Biochemist: The target is an Immunity protein 30 domain-containing protein from Bhargavaea, possibly just one domain of it: MSPARSKLIDYEKLPDIISTAELNKLFKEVLELYQQKVYKSHEFLEILFELASRQALTYEILAPEIKSEIDKELCELWNTETYDEVDANLSIVLMLGLENCFEKIKKSLDEDQMSPEIRLEIEQAIKEAGDNISDPYWGMKE

The starting design is a 70-residue minibinder: PEKAIKRQKVYLRVSLDVIGYRYGRKIRRVRREKGNSEEGQEEIEELLEKAIEQKEKAIERFEEAMAALQ

Where do they meet?

Structural biologist: The binder's first helix lies across target helices and loops, from a largely nonpolar patch around A56, L57, Y59, Y137 and M140, past F49, to the acidic E46, D84 and D87. All structures and binding changes here come from prediction, not from the lab. Each trial makes substitutions in the template, the best binder so far, and is compared with it.

Biochemist: The first trial is D17->P, where the aspartate only grazes the target's M140. What's the likely effect?

Structural biologist: Likely a loss in binding, with no reliable pose. Proline lacks a backbone amide hydrogen, so it probably disrupts the contact helix.

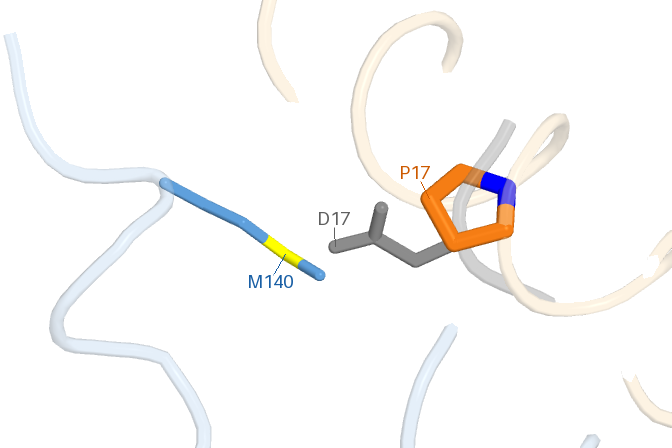
D17->P near the target's M140, with the old side chain gray, the new one orange and target residues blue. Only one of the repeated predictions is pictured each time, with dashes for its possible hydrogen bonds; some don't hold up in repeat predictions, and the text doesn't count them.

Biochemist: In the binder, V10 rests on the target's Y59, V14 on A56, L57, Y137 and M140, and R28 forms a salt bridge with D87. Is V10->L + V14->E + R28->M neutral?

Structural biologist: No, it's predicted to be very detrimental, and the binder can't be placed with confidence. A charge in the nonpolar patch and a missing salt bridge are both plausible causes, but their effects can't be separated.

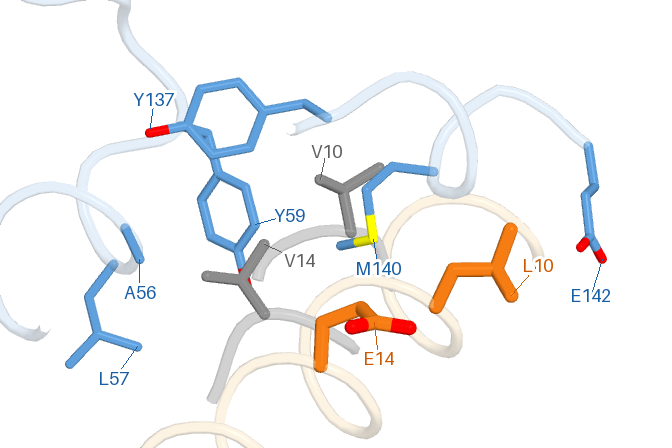
V10->L + V14->E with the target's A56, L57, Y59, Y137 and M140.

Biochemist: The binder's R29 pairs with the target's E46 and D84. Would R29->P be preferred over the template?

Structural biologist: No, the template is expected to bind far better. The variant's pose is uncertain. Proline removes the charge and probably distorts the helix too.

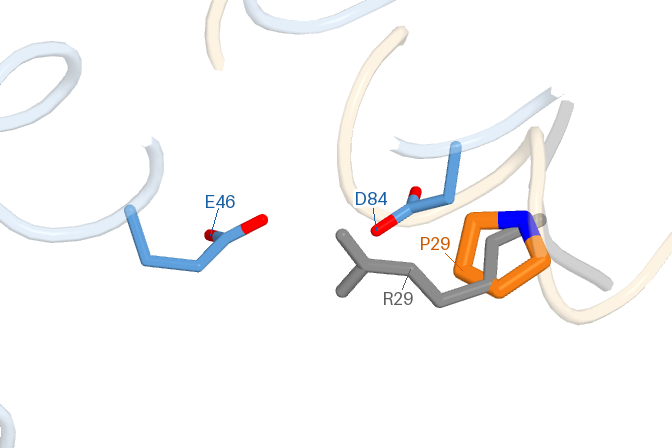
R29->P, laid onto the template's pose, with the target's E46 and D84.

Biochemist: Take R13->Q + S15->A + R22->N. R13 hydrogen-bonds to the target's G139 backbone and touches M140, S15 brushes L57, and R22 engages D16, F49 and S53. Does this reduce the hold?

Structural biologist: Yes, the predicted hold drops sharply, leaving no dependable pose. Shorter, neutral side chains may fail to replace the arginines' bonds, though no single substitution can be blamed.

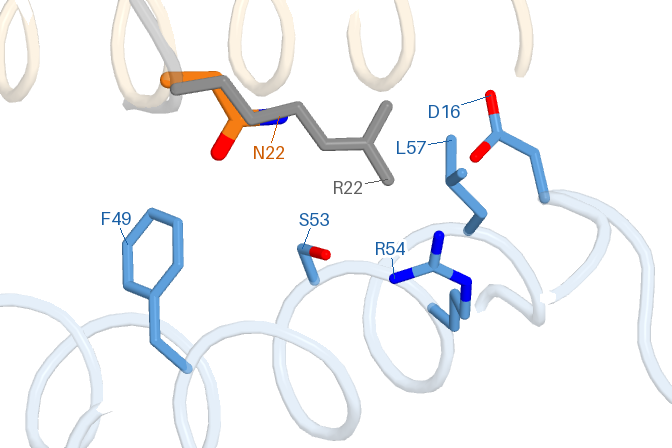
R22->N, laid onto the template's pose, with the target's D16, F49, S53 and R54.

Biochemist: What's the likely effect of R7->V + V14->A + R32->M? R7 has no steady partner, V14 sits in the nonpolar patch, and R32 lies against the target's Y83.

Structural biologist: Likely a large loss in binding, with no trustworthy pose. Less packing or less positive charge could contribute, but the cause is unresolved.

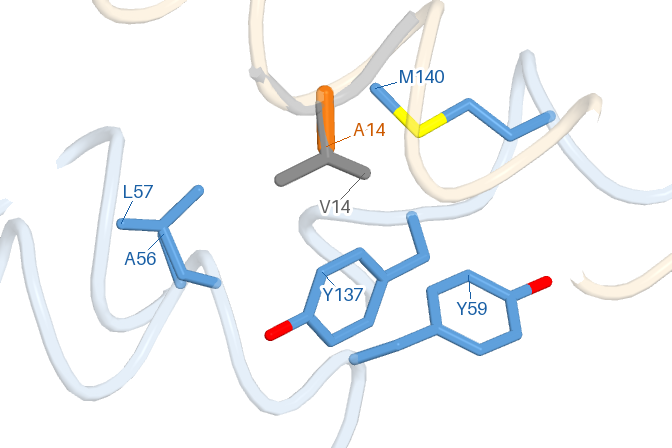
V14->A, laid onto the template's pose, with the target's A56, L57, Y137 and M140.

Biochemist: Is R7->E + Y11->K + V14->A neutral? R7 and V14 are as before, and Y11 touches the target's I17.

Structural biologist: No, it's predicted to be beneficial, and all three enter the template. The binder's E7 and K11 have no steady target contacts, and A14 only skims A56, L57 and M140, so contacts don't explain the gain. E7 and K11 might stabilize the helix by pairing across one turn, but that is conjecture.

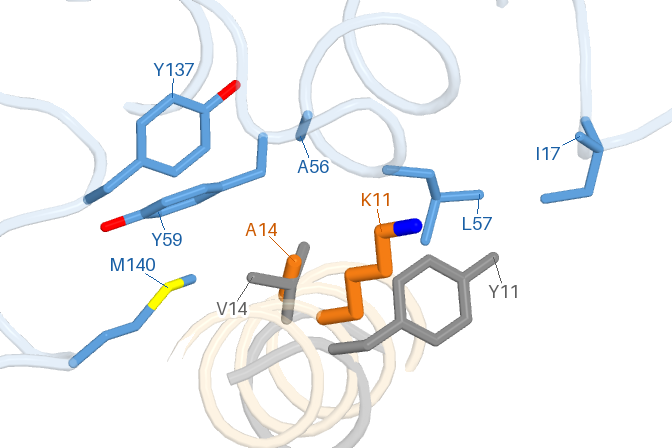
Y11->K + V14->A with the target's I17, A56, L57 and M140.

Biochemist: Would K6->F + S15->R + R22->S be preferred? K6 and S15 lightly touch the target's E142 and L57, respectively, while R22 engages D16, F49 and S53.

Structural biologist: No, the template should bind far better, by prediction, and the variant finds no clear pose. Losing R22's salt bridge is again a suspect, though the bulkier replacements could also interfere.

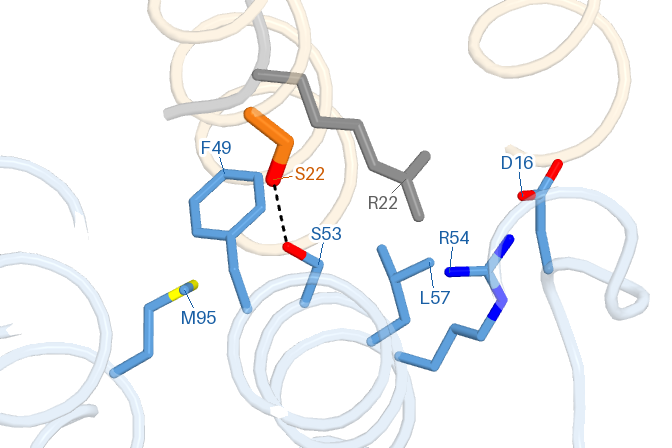
R22->S with the target's D16, F49, S53 and R54.

Biochemist: The binder's R28 lies against the target's D87 and pairs with its charge. Does R28->K reduce the hold?

Structural biologist: Yes, the modelled hold is greatly reduced. Lysine keeps the salt bridge and hydrogen-bonds to the target's Y83, and new polar contacts appear elsewhere. However, the binder's Y21 loses L94 and E128, and R13 loses M140. Arginine's broad, flat tip may seat the helix in a way that charge alone can't.

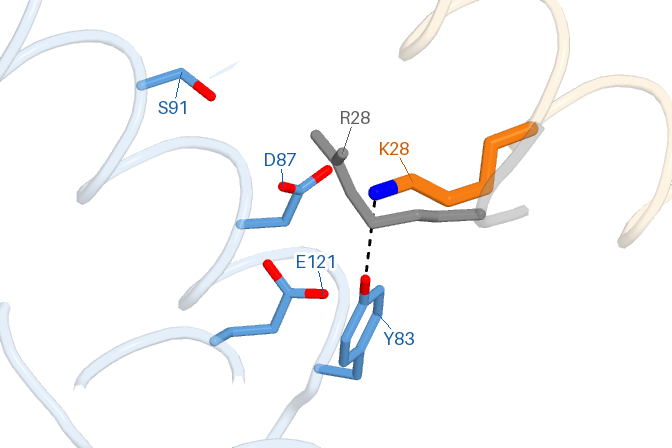
R28->K with the target's Y83 and D87.

Biochemist: The binder's V18 nestles against the target's S53 and L57. What's the likely effect of V18->R?

Structural biologist: Likely a large loss in binding. No pose is convincing, perhaps because a long, charged side chain can't fit this close-packed spot.

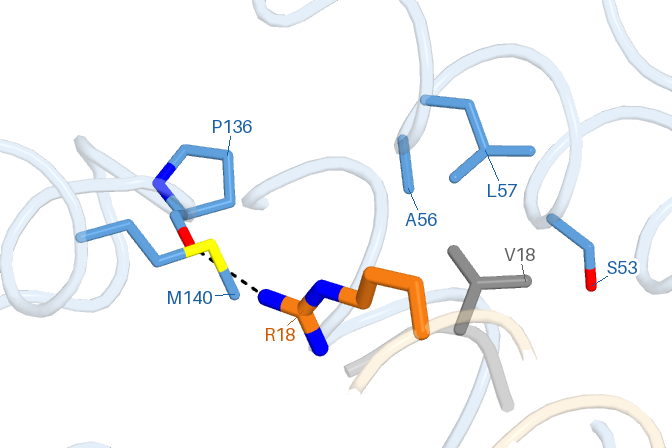
V18->R with the target's S53, A56 and L57.

Biochemist: Is V10->A + A14->K + R25->D neutral? V10 contacts the target's Y59 and M140, A14 skims the nonpolar patch, and R25 pairs with E46 and D84 while lying over F49 and A88.

Structural biologist: No, it's computed to be very detrimental, with the pose left undefined. Aspartate would face the target's acids and probably be repelled, though the other substitutions may hurt too.

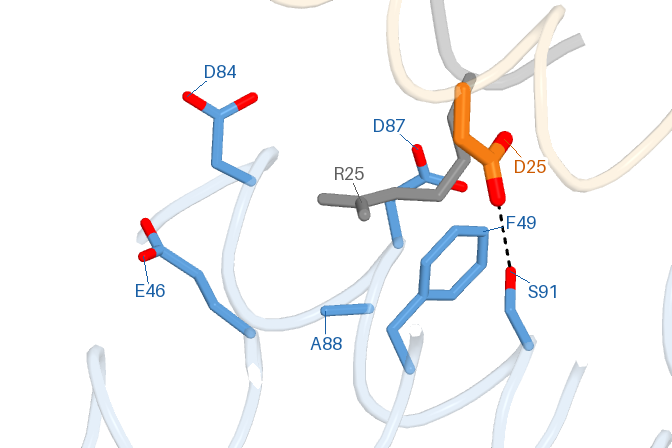
R25->D with the target's E46, F49, D84 and A88.

Biochemist: V18->A + R25->L + R28->F replaces the valine on the target's S53 and L57 and the arginines paired with E46, D84 and D87. Would it be preferred?

Structural biologist: No, the template is predicted to bind far better. The variant has no credible pose. Nonpolar side chains probably suit the acidic patch poorly, and alanine may leave a gap, but neither effect is isolated.

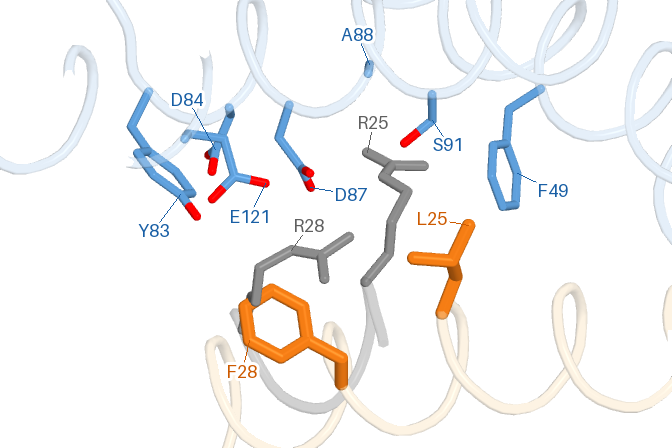
R25->L + R28->F with the target's F49, Y83, D84 and D87.

Biochemist: Does V18->L alone, at that contact with the target's S53 and L57, reduce the hold?

Structural biologist: Yes, the expected hold is much weaker, again without a reliable pose. Leucine is nonpolar like valine, so together with the arginine result this suggests a limit on size or shape.

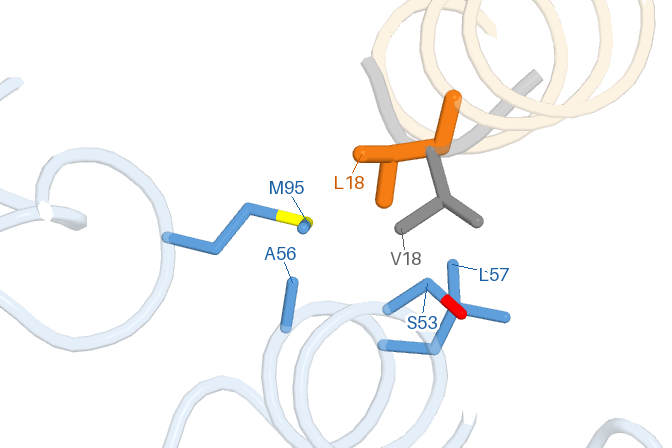
V18->L with the target's S53, A56 and L57.

Biochemist: The binder's Y21 lies against the target's F49, S91, L94 and M95 and hydrogen-bonds to E128. What's the likely effect of Y21->R?

Structural biologist: Likely a gain in binding, so the template takes it. Arginine still rests on F49, L94 and M95. The binder's R13 gains a bond to M140's backbone, while R22 loses its bond to S53 and R28 some packing on D87. That mixed picture doesn't settle the cause, but arginine may preserve the packing while adding a charge suited to the acidic surroundings.

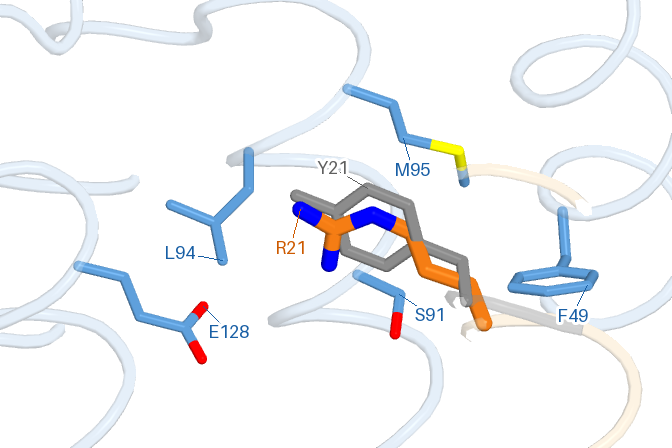
Y21->R with the target's F49, L94, M95 and E128.

Biochemist: The binder's A14 now rests on the target's M140. Is A14->V neutral?

Structural biologist: No, it's predicted to be beneficial and is carried forward. Valine reaches the target's A56, Y59 and Y137. The pose shifts, so the binder's V10 trades Y59 for Y137 and G139, and E7 meets M140 as R13 leaves it. Valine probably fills the patch better, which suggests the earlier gain didn't come from alanine, although the background has changed.

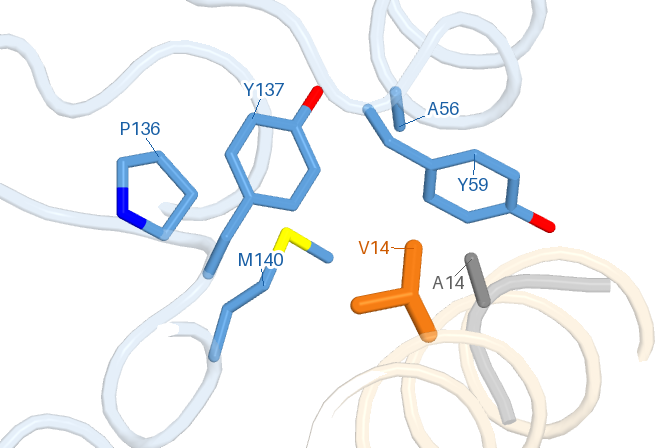
A14->V with the target's A56, Y59, Y137 and M140.

Biochemist: The binder's R22 pairs with the target's D16 and hydrogen-bonds to S53, despite the like charge of R54 nearby. Would R22->N alone be preferred?

Structural biologist: No, the template is expected to bind far better. Asparagine only rests on F49, and the pose moves, taking the binder's V10 off Y137 and G139. Arginine's reach and charge apparently outweigh any repulsion from R54.

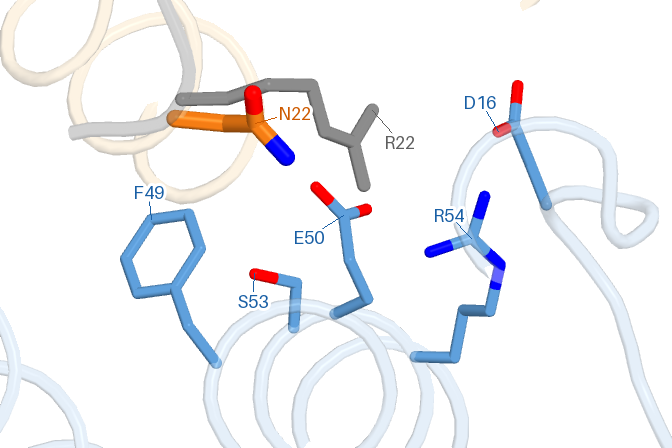
R22->N with the target's D16, F49, S53 and R54.

Biochemist: The binder's R25 now pairs with the target's E46, D84 and D87 and covers F49 and A88. Does R25->Y reduce the hold?

Structural biologist: Yes, the predicted hold is reduced. Tyrosine keeps the packing and hydrogen-bonds to E46, but forms no salt bridges, and the binder's R21 loses F49 and S91. A neutral ring seems an incomplete substitute amid these acids.

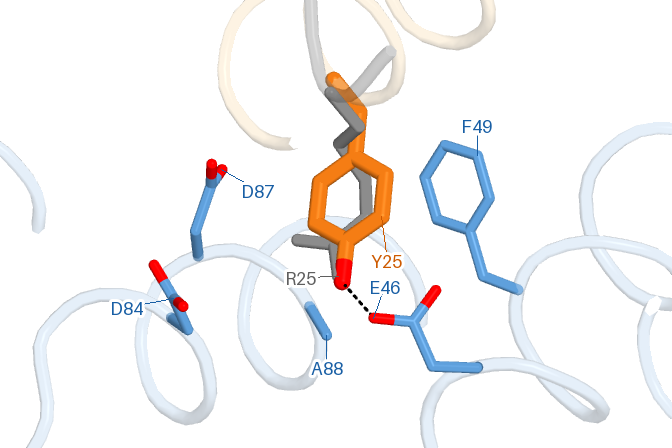
R25->Y with the target's E46, F49, D84, D87 and A88.

Biochemist: The binder's E7 leans on the target's M140. What's the likely effect of E7->M?

Structural biologist: Likely no real change, so the template stands. Methionine makes the same contact, and its more nonpolar character seems to add nothing.

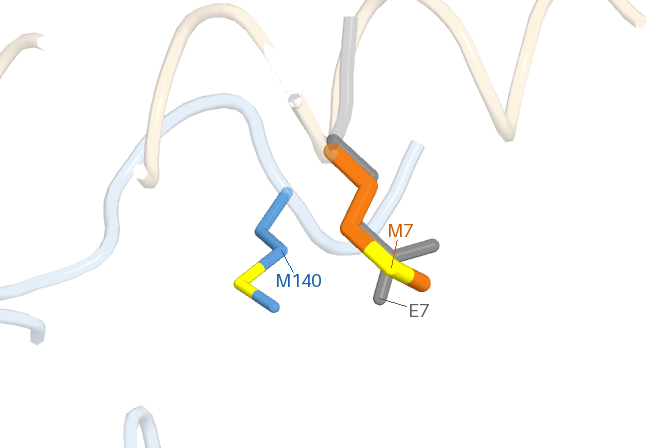
E7->M beside the target's M140.

Biochemist: Is E7->H, at that same contact with the target's M140, neutral?

Structural biologist: Yes, it's predicted to be neutral, and glutamate stays. Histidine also rests on M140, so this contact appears to tolerate varied chemistry.

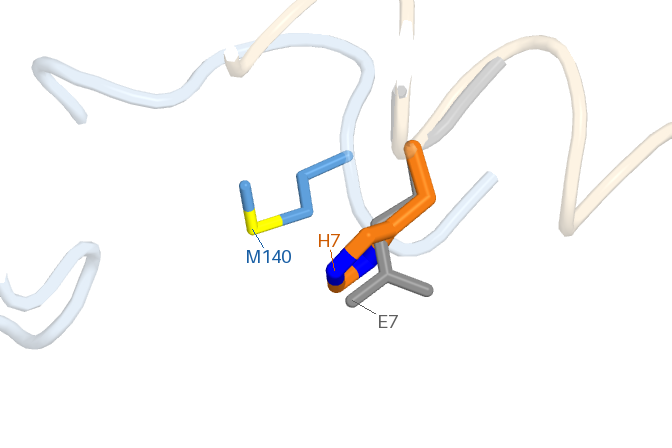
E7->H beside the target's M140.

Biochemist: The binder's K26 forms a salt bridge with the target's E12. Would K26->N be preferred?

Structural biologist: No, the template is modelled to bind better. Asparagine finds no steady partner, and contacts rearrange far along the helix, where the binder's V10 leaves Y137 and G139. The salt bridge may help keep the helix in position.

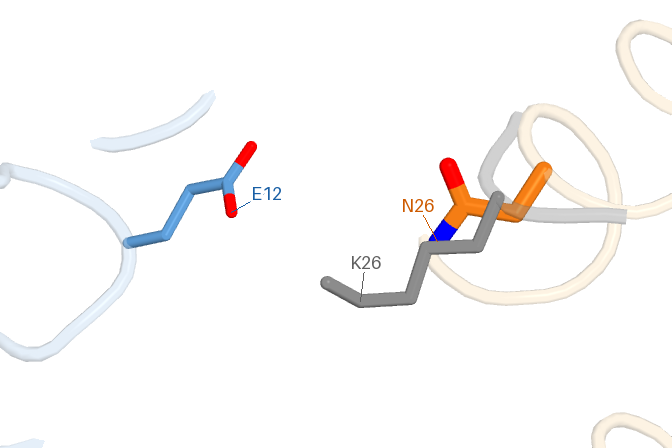
K26->N near the target's E12.

Biochemist: Which design is best overall?

Structural biologist: The one carrying R7->E + Y11->K + Y21->R, with V14 restored: PEKAIKEQKVKLRVSLDVIGRRYGRKIRRVRREKGNSEEGQEEIEELLEKAIEQKEKAIERFEEAMAALQ

It is predicted to bind far better than the start, with a confident interface. In this complex the binder's R21 also pairs with the target's E128, and K11 rests on Y59 and M140.

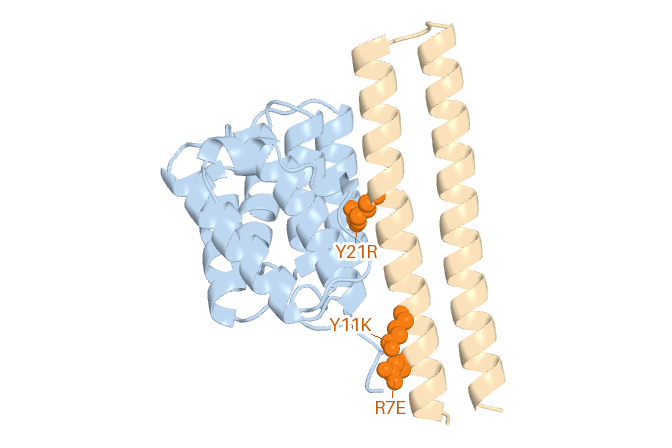
The final complex, with the target pale blue, the binder pale orange and side chains that differ from the start as orange spheres.

Biochemist: So what does this target want from a binder?

Structural biologist: The predictions favor an unbroken helix that is nonpolar in one stretch and positive in the next. Valine suits binder position 14, against the target's A56, Y59 and Y137, and position 18, against S53 and L57, with V10 packing alongside. Arginine is favored at 21 by F49 and E128, at 22 by D16 and S53, at 25 among E46, D84 and D87, and at 28 by D87. K26 and R29 add salt bridges to the target's E12, while binder position 7 tolerates glutamate, methionine or histidine.

The predictions argue against proline in this helix, larger side chains at 18, neutral replacements at 22, 25 and 26, and even lysine at 28. Charges at 14 also look unfavorable, though they appear only alongside other substitutions.